# Side-chain replacements in a minibinder against a *Halorhodospira* cofactor biosynthesis protein

The starting design is a helical minibinder of 71 residues that rests its first helix, the following loop and its fourth helix against a dinitrogenase iron-molybdenum cofactor biosynthesis protein from *Halorhodospira*.

Target sequence: MTVRHLKVADNEVQEATHPGSVRIAFATGDRHTVDQHFGLASGFAIYQVGCSGTRLLEVAAIEEPADAAPDCDRLTPRLEVVDGCAALYCNAIGAPAVRRLLAQQCQPRKVPPGTAIDAVIGRLIAQLRERPPAWLGRALRGDPPGEERFDAMEATGWRAD

Starting binder sequence: SDYRELWREFSYEFGFEILESDLEELFRILEENPGKTADELIKILKGNPKFDAYELYVFARFLRWIERRAQ

Predicted structure:
Amino acid sequence: MTVRHLKVADNEVQEATHPGSVRIAFATGDRHTVDQHFGLASGFAIYQVGCSGTRLLEVAAIEEPADAAPDCDRLTPRLEVVDGCAALYCNAIGAPAVRRLLAQQCQPRKVPPGTAIDAVIGRLIAQLRERPPAWLGRALRGDPPGEERFDAMEATGWRAD
Amino acid sequence: SDYRELWREFSYEFGFEILESDLEELFRILEENPGKTADELIKILKGNPKFDAYELYVFARFLRWIERRAQ
């Protein structure tokens, strides 16, 4: 399985000399809406988001080779694409993927199909300007998601049976 | 017990998104089942066809978080 990256190398959000920013990933096939299950996503758009605005950093497309084995690891390439993101927006996500995103300090967020990416970004910018929720504040500081005890509790076996 | 206030605190801390209709169903179930442990409530939630794996994961974390705070 291969990933094609289109990097967008313009840092207008960082030109605001004061506010911190976070990287936010969206599971998207059309670059405009959140329309994908995380584990099956055909692509991602990654934005830098701060209180002064937003900038598109990257668009990634997941290319599955025609001869891919049925049991190939579909999560690892997608987790690598969103590495360094504070949050990942998708329509659906399974428990193994949730656990792995949290282990890389990325907050999974499930939204209705067709949710507009610019609407999500607008809400995030508004939160940054007014009073960010605790998870977003931790992301701005580079802190972990903030429930270290969850690792011990999850080890006791939450599973979809 | 004020489950809505607890949810606001949990959501502020951990940032999980849940549809309003799913939250209302959770609160209805919790209010109808007083005195049950987190594990007992999770078992009830697993029987509800409204919730998929994501909602079950988030709600299990929420209920265990409440239970730990009560210690």
């Amino acid at each position: 399985m291969t990933v094609r990256h289109l990097k967008v190398a313009d840092n207008e959000v960082q030109e605001a000399t004061h506010p911190g920013s976070v990287r936010i990933a969206f599971a998207t096939g059309d670059r405009h809406t959140v329309d994908q299950h995380f584990g099956l996503a055909s692509g991602f758009a990654i934005y830098q988001v701060g209180c002064s605005g937003t900038r598109l950093l990257e668009v990634a497309a997941i290319e599955e080779p025609a001869d891919a084995a049925p049991d190939c690891d579909r999560l690892t390439p997608r987790l690598e694409v969103v590495d360094g993101c504070a949050a990942l927006y998708c329509n659906a996500i399974g428990a193994p993927a949730v656990r792995r995103l949290l282990a890389q300090q990325c907050q999974p967020r499930k939204v209705p199909p067709g949710t507009a990416i610019d609407a999500v970004i607008g809400r995030l910018i508004a939160q940054l300007r007014e009073r960010p929720p605790a998870w977003l504040g931790r992301a701005l500081r580079g802190d972990p998601p903030g429930e270290e005890r969850f690792d011990a509790m999850e080890a006791t076996g939450w599973r979809a049976d | 017990s004020d489950y809505r206030e607890l949810w606001r605190e949990f959501s502020y801390e951990f940032g999980f998104e849940i549809l309003e209709s799913d939250l209302e169903e959770l609160f209805r179930i919790l209010e109808e089942n007083p005195g049950k442990t987190a594990d007992e409530l999770i078992k009830i939630l697993k029987g509800n066809p409204k919730f998929d794996a994501y909602e079950l994961y988030v709600f299990a974390r929420f209920l265990r978080w409440i239970e730990r705070r009560a210690q």

The binder's first helix ends near target Ala134 and Arg138, its loop follows the strand around Arg109, and its fourth helix meets Ile93, Val98, Leu102 and Trp158. Every residue numbered above 71 here belongs to the target, and the others to the binder. All structures and binding effects are computed, not measured. Each mutant is made from, and compared with, the best design so far, called the baseline.

## Y54Q

Tyr54, which lies against target Ile93 and Lys110, becomes glutamine. The predicted verdict is an impaired binder, so the baseline stands. No reliable pose emerges, but the loss of aromatic packing is a plausible cause.

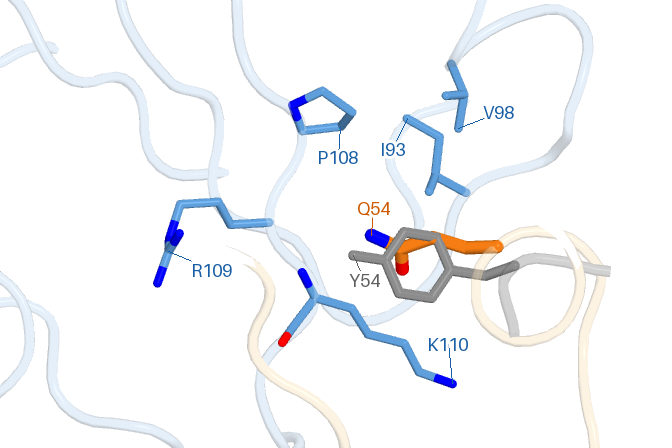
Y54Q, with the old side chain in gray, the new in orange, and target residues including Ile93 and Lys110 in blue. Here and below, any dashes link polar atoms that lie close in one sampled model; the text goes by what most predictions agree on, which may be fewer bonds.

## D52S+Y54M

Serine replaces Asp52, a salt-bridge partner of target Lys110, and methionine replaces Tyr54. This mutant is expected to hold the target more loosely than the baseline does. Its placement is uncertain, and although a need for the ring would fit both replacements of Tyr54, D52S may contribute.

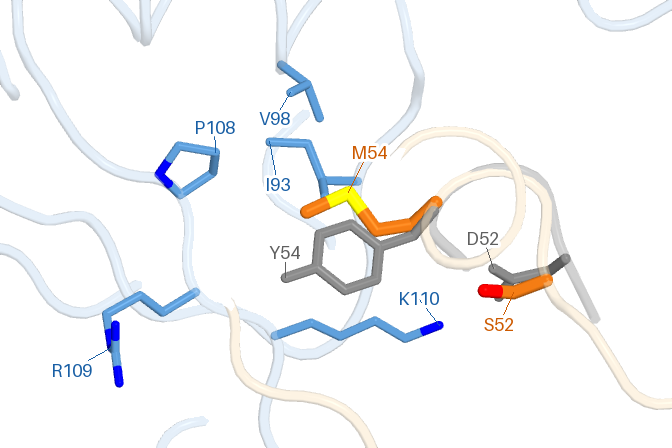
Y54M and D52S laid onto the earlier pose, beside target Ile93, Arg109 and Lys110.

## F16T+Y57S+R64E

Binder Phe16 grazes target Gln107 to Arg109, Tyr57 rests on Val98, Leu102 and Trp158, and Arg64 meets Met153. Replacing them with threonine, serine and glutamate is predicted to reduce binding. Without a dependable pose, lost nonpolar surface is only a tentative explanation.

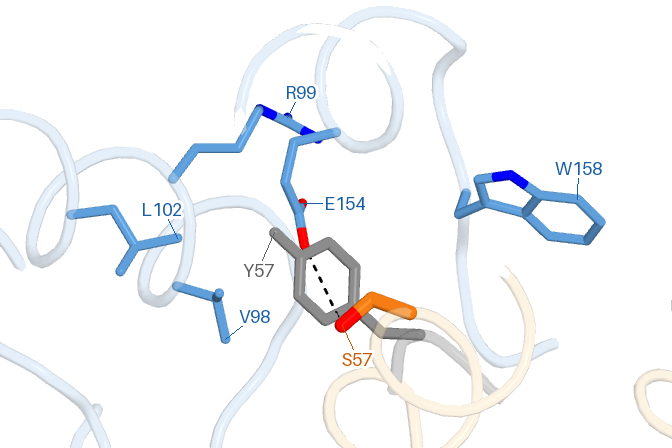
Y57S among target Val98, Leu102 and Trp158.

## Y12D

Aspartate replaces Tyr12, which contacts target Pro133 and Ala134 and shares a backbone hydrogen bond with the latter. The computed verdict is a greatly improved binder, and Y12D enters the baseline.

Asp12 keeps the Pro133 contact, pairs its backbone with both Ala134 and Trp135, and bonds through its side chain to the Ala134 backbone. Because Ala134 begins a helix, the carboxylate probably caps an exposed amide there. Binder Gly15, Tyr54 and Tyr57 also gain contacts.

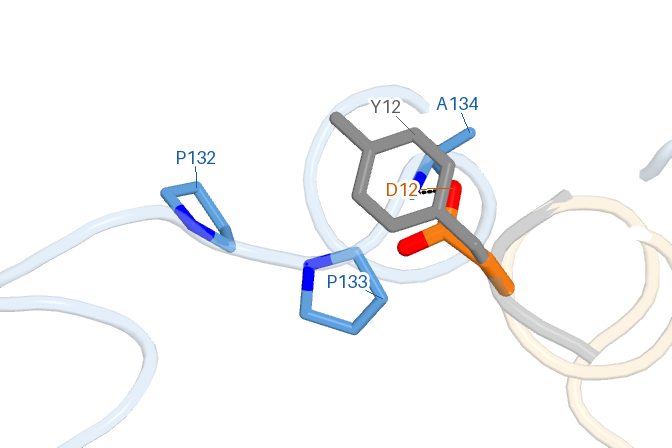
Y12D beside target Pro132, Pro133 and Ala134.

## F14S+Y57W+R64W

Phe14, whose backbone bonds to target Gln107, becomes serine. Tryptophans replace Tyr57, now on Val98 and Arg99, and Arg64, now on Trp158. The modelled hold is far looser than the baseline's.

Both tryptophans find packing partners, including Trp158, and Trp57 bonds to Glu154, while Ser14 only brushes the target. Losing the phenyl ring may outweigh these additions, though the effects cannot be separated.

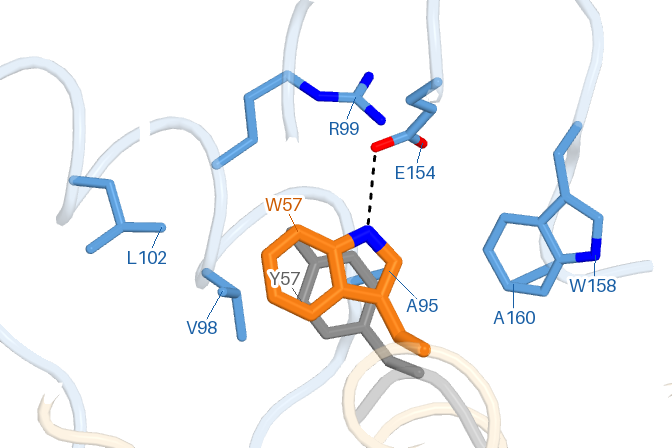
Y57W with target Ala95, Val98, Glu154 and Trp158.

## F14Y+L19Y+R68Q

Tyrosines replace Phe14 and Leu19, the latter seated on target Pro112, while glutamine replaces Arg68, which touches Phe150 and Met153. The prediction is sharply reduced binding.

Tyr14 retains the Gln107 bond and Tyr19 adds contacts with Lys110 and Val111, but Gln68 disengages. The Asp12 side chain also loses its bond to Ala134, suggesting that local gains come at the expense of fit elsewhere.

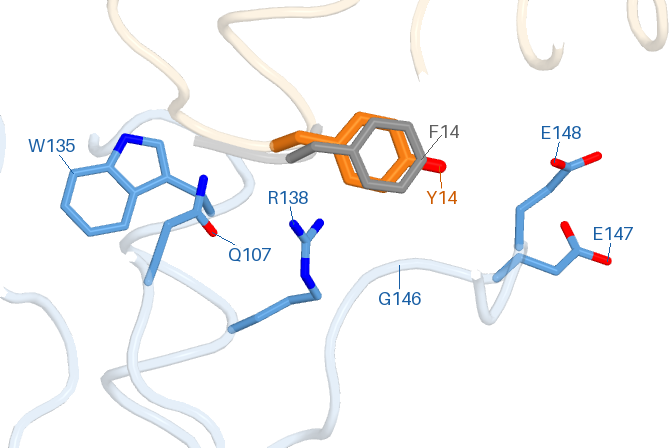
F14Y near target Gln107, Trp135 and Glu147.

## R61H

Histidine replaces Arg61, which leans on target Phe150. The mutant is predicted to be a severely impaired binder. His61 contacts Met153 and Glu154 instead, so arginine's reach or positive charge probably matters, and contacts gained elsewhere do not appear to compensate.

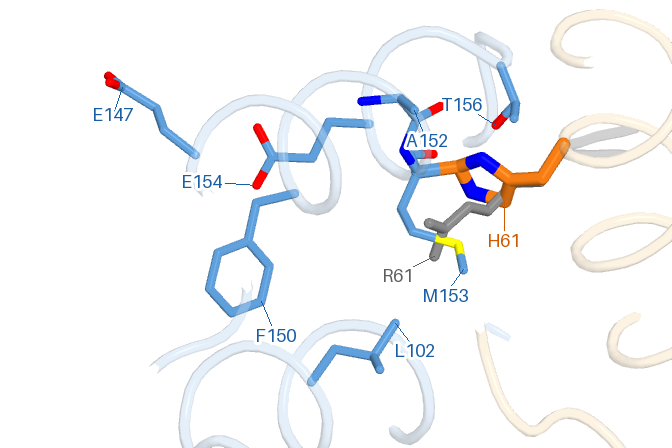
R61H with target Phe150, Met153 and Glu154.

## D12S+E55Q+Y57W

These replacements alter Asp12 at target Ala134, Glu55 in its salt bridge with Lys110, and Tyr57 on Val98 and Arg99. The expected grip is much weaker than the baseline's. No pose can be assigned with confidence, although removing two interacting carboxylates may be responsible.

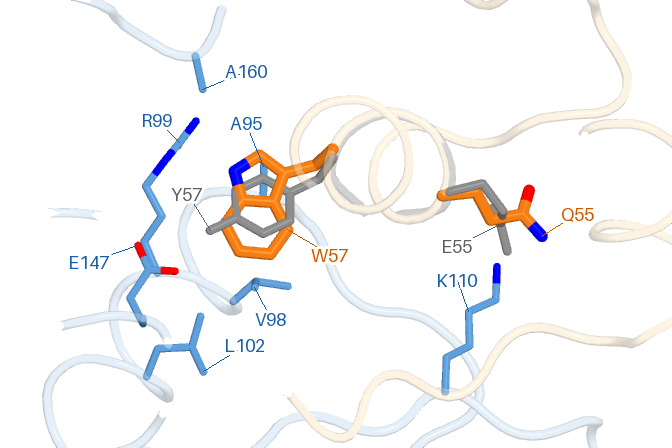
Y57W and E55Q superimposed on the earlier pose, near target Val98, Arg99 and Lys110.

## R8E+F16W+R64F

Arg8, which has no lasting target contact, becomes glutamate. Phe16, on target Leu102, becomes tryptophan, and Arg64, on Trp158, becomes phenylalanine. The combination is predicted to enhance binding, and all three replacements are carried forward.

Trp16 spans Leu102, Gln107 and Pro108, whereas Glu8 and Phe64 make no persistent contact. The larger ring is thus a likely contributor, though it is not tested alone here. Backbone bonding to Ala134 passes from binder Asp12 to Glu13, and the proposed cap lapses.

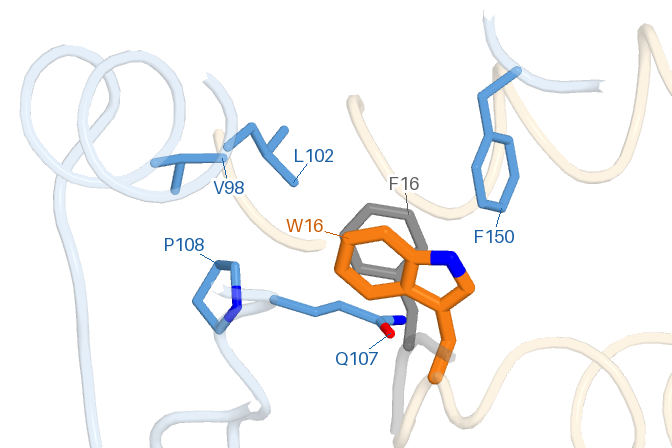
F16W against target Leu102, Gln107 and Pro108.

## F14V+L19I

Beta-branched residues replace Phe14, bonded through its backbone to target Gln107, and Leu19, on Pro112. The computed result is a greatly impaired binder. Its position is unresolved, so contacts cannot show which replacement is costly.

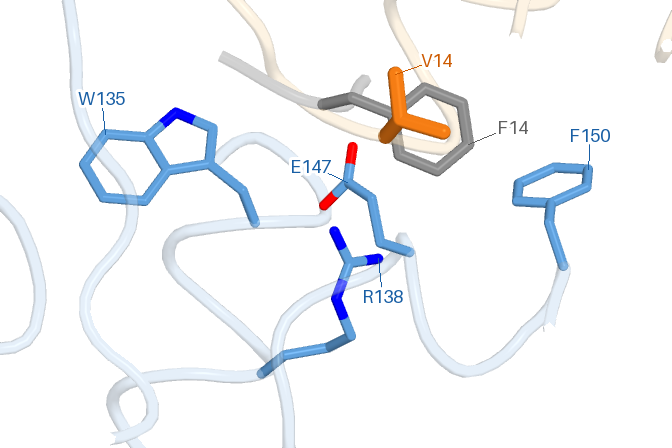
F14V near target Trp135, Arg138, Glu147 and Phe150.

## F14H+E17V+F64M

Phe14 becomes histidine and the unengaged Phe64 becomes methionine. Valine replaces Glu17, which lies along target Arg109 and Val111 and pairs with Arg123. The mutant is modelled to hold on less tightly than the baseline.

In a shifted pose, His14 bonds to Glu147, Met64 reaches Met153 and Trp158, and Val17 keeps only Arg109. The missing salt bridge may account for part of the decline.

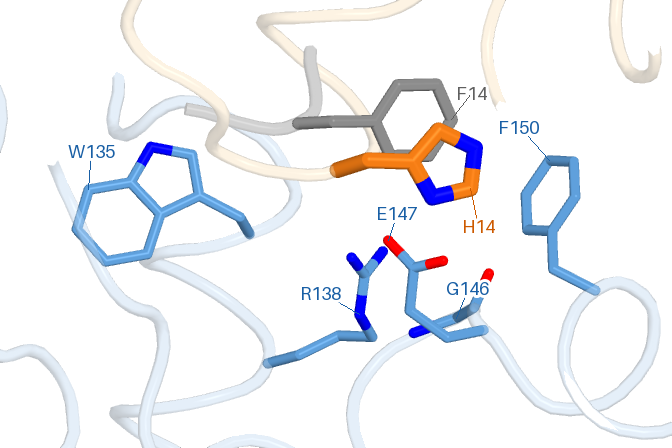
F14H with target Trp135, Gly146 and Glu147.

## R61I

Arg61, still against target Phe150, becomes isoleucine. Predicted binding falls steeply. Ile61 makes no stable contact, which suggests, together with R61H, that a shorter, largely uncharged side chain cannot do arginine's job here.

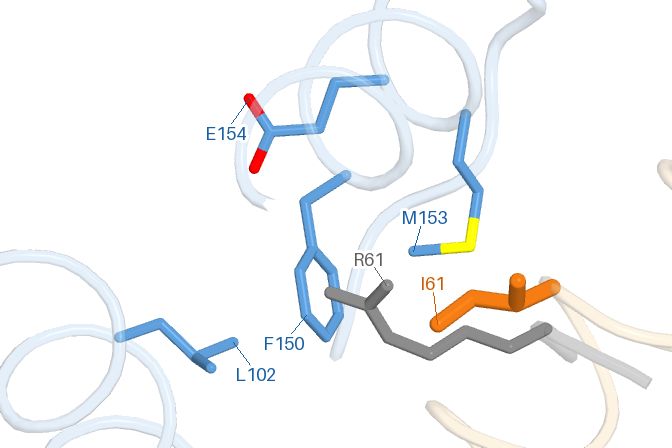
R61I near target Phe150, Met153 and Glu154.

## F14V

Valine replaces Phe14, the backbone partner of target Gln107, this time alone. The predicted verdict is a severely impaired binder, with no trustworthy pose. This replacement could therefore explain the F14V+L19I result by itself, perhaps because valine lacks the ring's surface and suits a helix poorly.

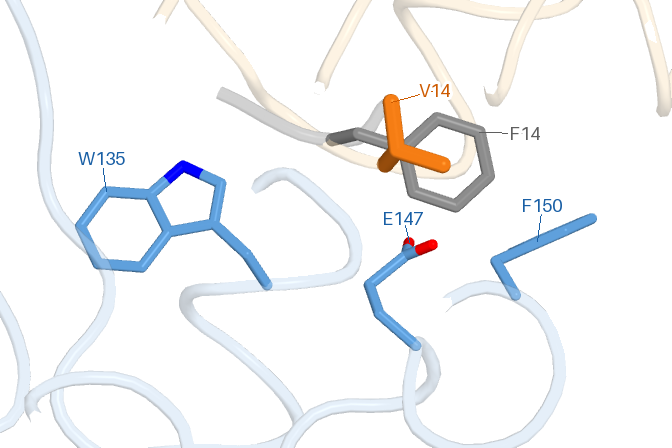
F14V beside target Trp135, Glu147 and Phe150.

## D12R+W16F+F64R

Arginine replaces Asp12, now only skimming target Gln127, Pro133 and Trp135. Trp16, on Leu102, Gln107 and Pro108, and the unengaged Phe64 revert to their starting identities. The expected hold is far looser than the baseline's. The pose is uncertain, but a smaller ring and a positive charge near the start of a target helix could both be unfavorable.

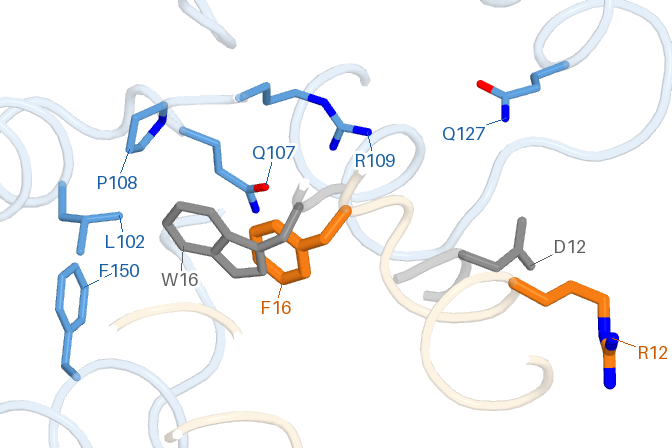
W16F and D12R with target Leu102, Gln107, Pro108 and Gln127.

## W16Y

Tyrosine takes the place of Trp16 over target Leu102, Gln107 and Pro108. The replacement is predicted to reduce binding greatly. No reliable arrangement is found, but the site seems to favor the broad indole over a single ring.

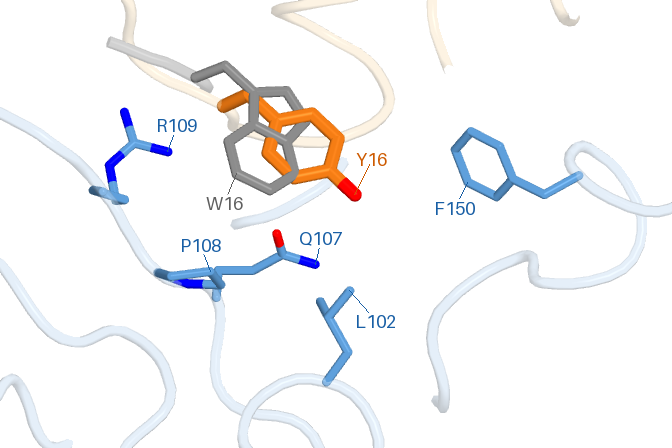
W16Y beside target Leu102, Gln107 and Pro108.

## A53S+Y57V

Ala53, touching target Ala95, becomes serine, and Tyr57, on Val98 and Arg99, becomes valine. The computed verdict is an improved binder, and both replacements join the baseline.

Ser53 hydrogen-bonds to the Ala95 backbone, Val57 makes only glancing contact, and Asp12 recovers its bonds to Ala134. The new polar contact, the reduced bulk, or both may let the binder seat better.

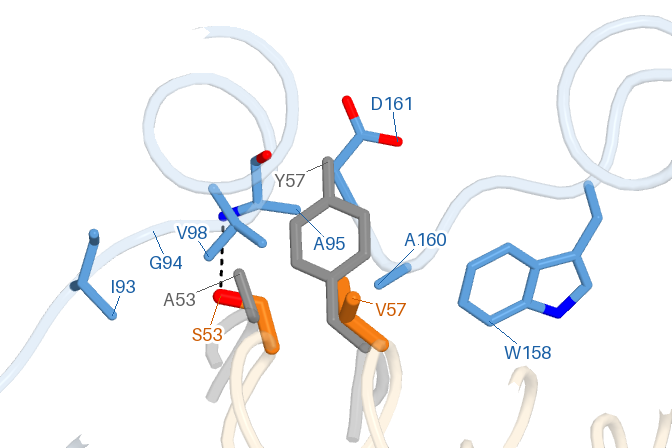
Y57V and A53S near target Ala95, Val98 and Trp158.

## E13R+E17K+L19Q

Two charges are reversed: Glu13 pairs with target Arg138 and Arg149, and Glu17 with Arg123. Leu19, on Pro112, becomes glutamine. The mutant is predicted to hold on much more loosely than the baseline. It cannot be placed reliably, but repulsion from the target's arginines is a reasonable inference.

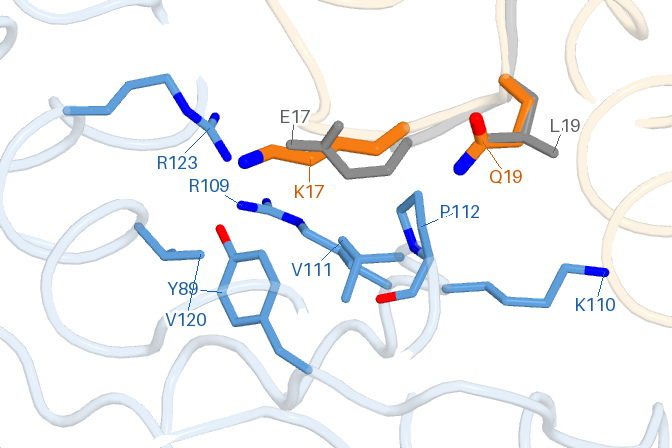
E17K and L19Q overlaid on the earlier pose, with target Arg109, Pro112 and Arg123.

## E17D+D52W

Glu17, spanning target Arg109, Val111 and Arg123, is shortened to aspartate, while tryptophan replaces Asp52 at the fringe of Lys110. The calculation indicates greatly reduced binding.

Asp17 pairs with Arg109 instead of Arg123, Trp52 finds no steady partner, and binder Glu13 and Phe14 lose Arg149. Length may matter as well as charge at position 17, although D52W could share the blame.

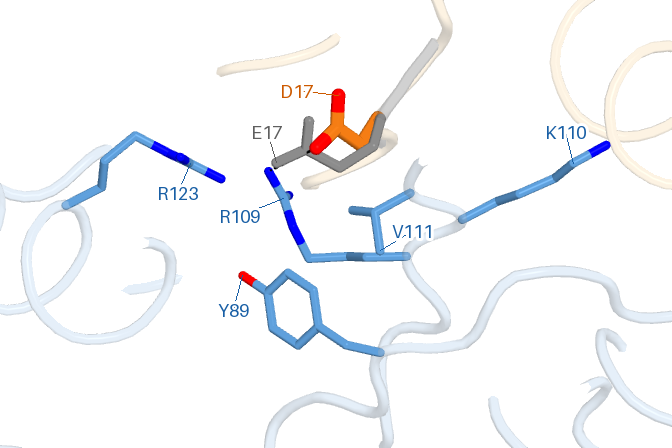
E17D among target Arg109, Val111 and Arg123.

## S21E+V57Y

Ser21, without a regular target contact, becomes glutamate, and the lightly engaged Val57 reverts to tyrosine. The prediction is a strongly impaired binder.

Tyr57 covers target Val98, Arg99 and Leu102, but the Asp12 side chain releases Ala134, and Glu13 and Phe14 lose Arg149. Bulk at position 57 may disturb these distant contacts, though an effect of Glu21 is not excluded.

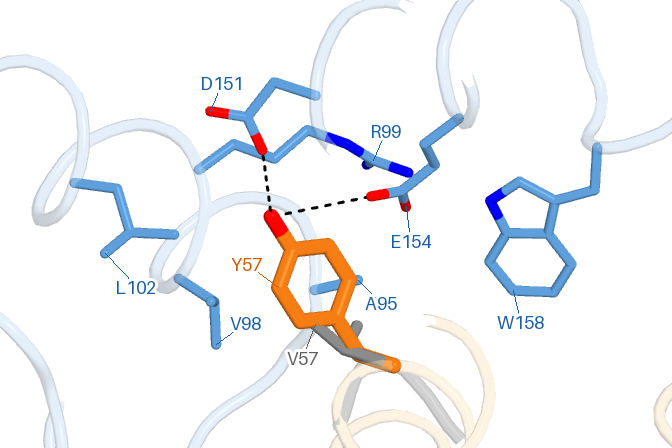
V57Y against target Val98, Arg99 and Leu102.

## R8E+Y12D+F16W+A53S+Y57V+R64F

The best design overall carries these six replacements. Its interface is modelled with confidence, and it is predicted to bind far better than the starting design.

Final binder sequence: SDYRELWEEFSDEFGWEILESDLEELFRILEENPGKTADELIKILKGNPKFDSYELVVFARFLFWIERRAQ

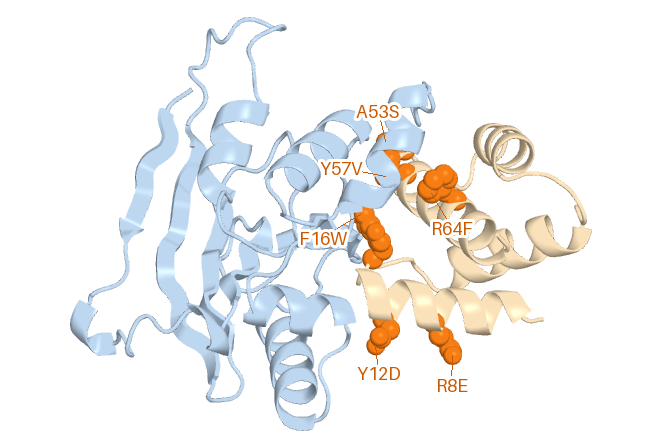
The whole final complex, with the target pale blue, the binder pale orange and side chains that differ from the start as orange spheres.

The predictions favor acidic and aromatic residues along binder positions 12 to 17. Aspartate at 12 bonds to the start of the target helix at Ala134, while glutamates at 13 and 17 pair with Arg138, Arg149 and Arg123. Phenylalanine at 14 lies against Arg149 and Phe150, and tryptophan at 16 covers Val98, Leu102 and Pro108 while bonding to Glu147. Nearby, the Gly15 backbone bonds to Arg109 and Leu19 rests on Pro112.

On the fourth helix, they favor tyrosine at 54 against target Ile93 and Lys110, and arginine at 61, which touches Phe150 and forms salt bridges with Glu147 and Glu154. Serine at 53 and valine at 57 are supported as a pair. In the final model Glu55 pairs with Lys110, and Phe64 and Trp65 meet Phe150, though their separate contributions are untested.

The clearest changes to avoid, each predicted to be costly alone, are valine at 14, tyrosine at 16, glutamine at 54, and histidine or isoleucine at 61. Combined mutants also argue, less directly, against positive charge at 12, 13 and 17 and against large rings at 57. Added local packing often accompanies weaker predicted binding, so a replacement is best judged by how the whole interface responds.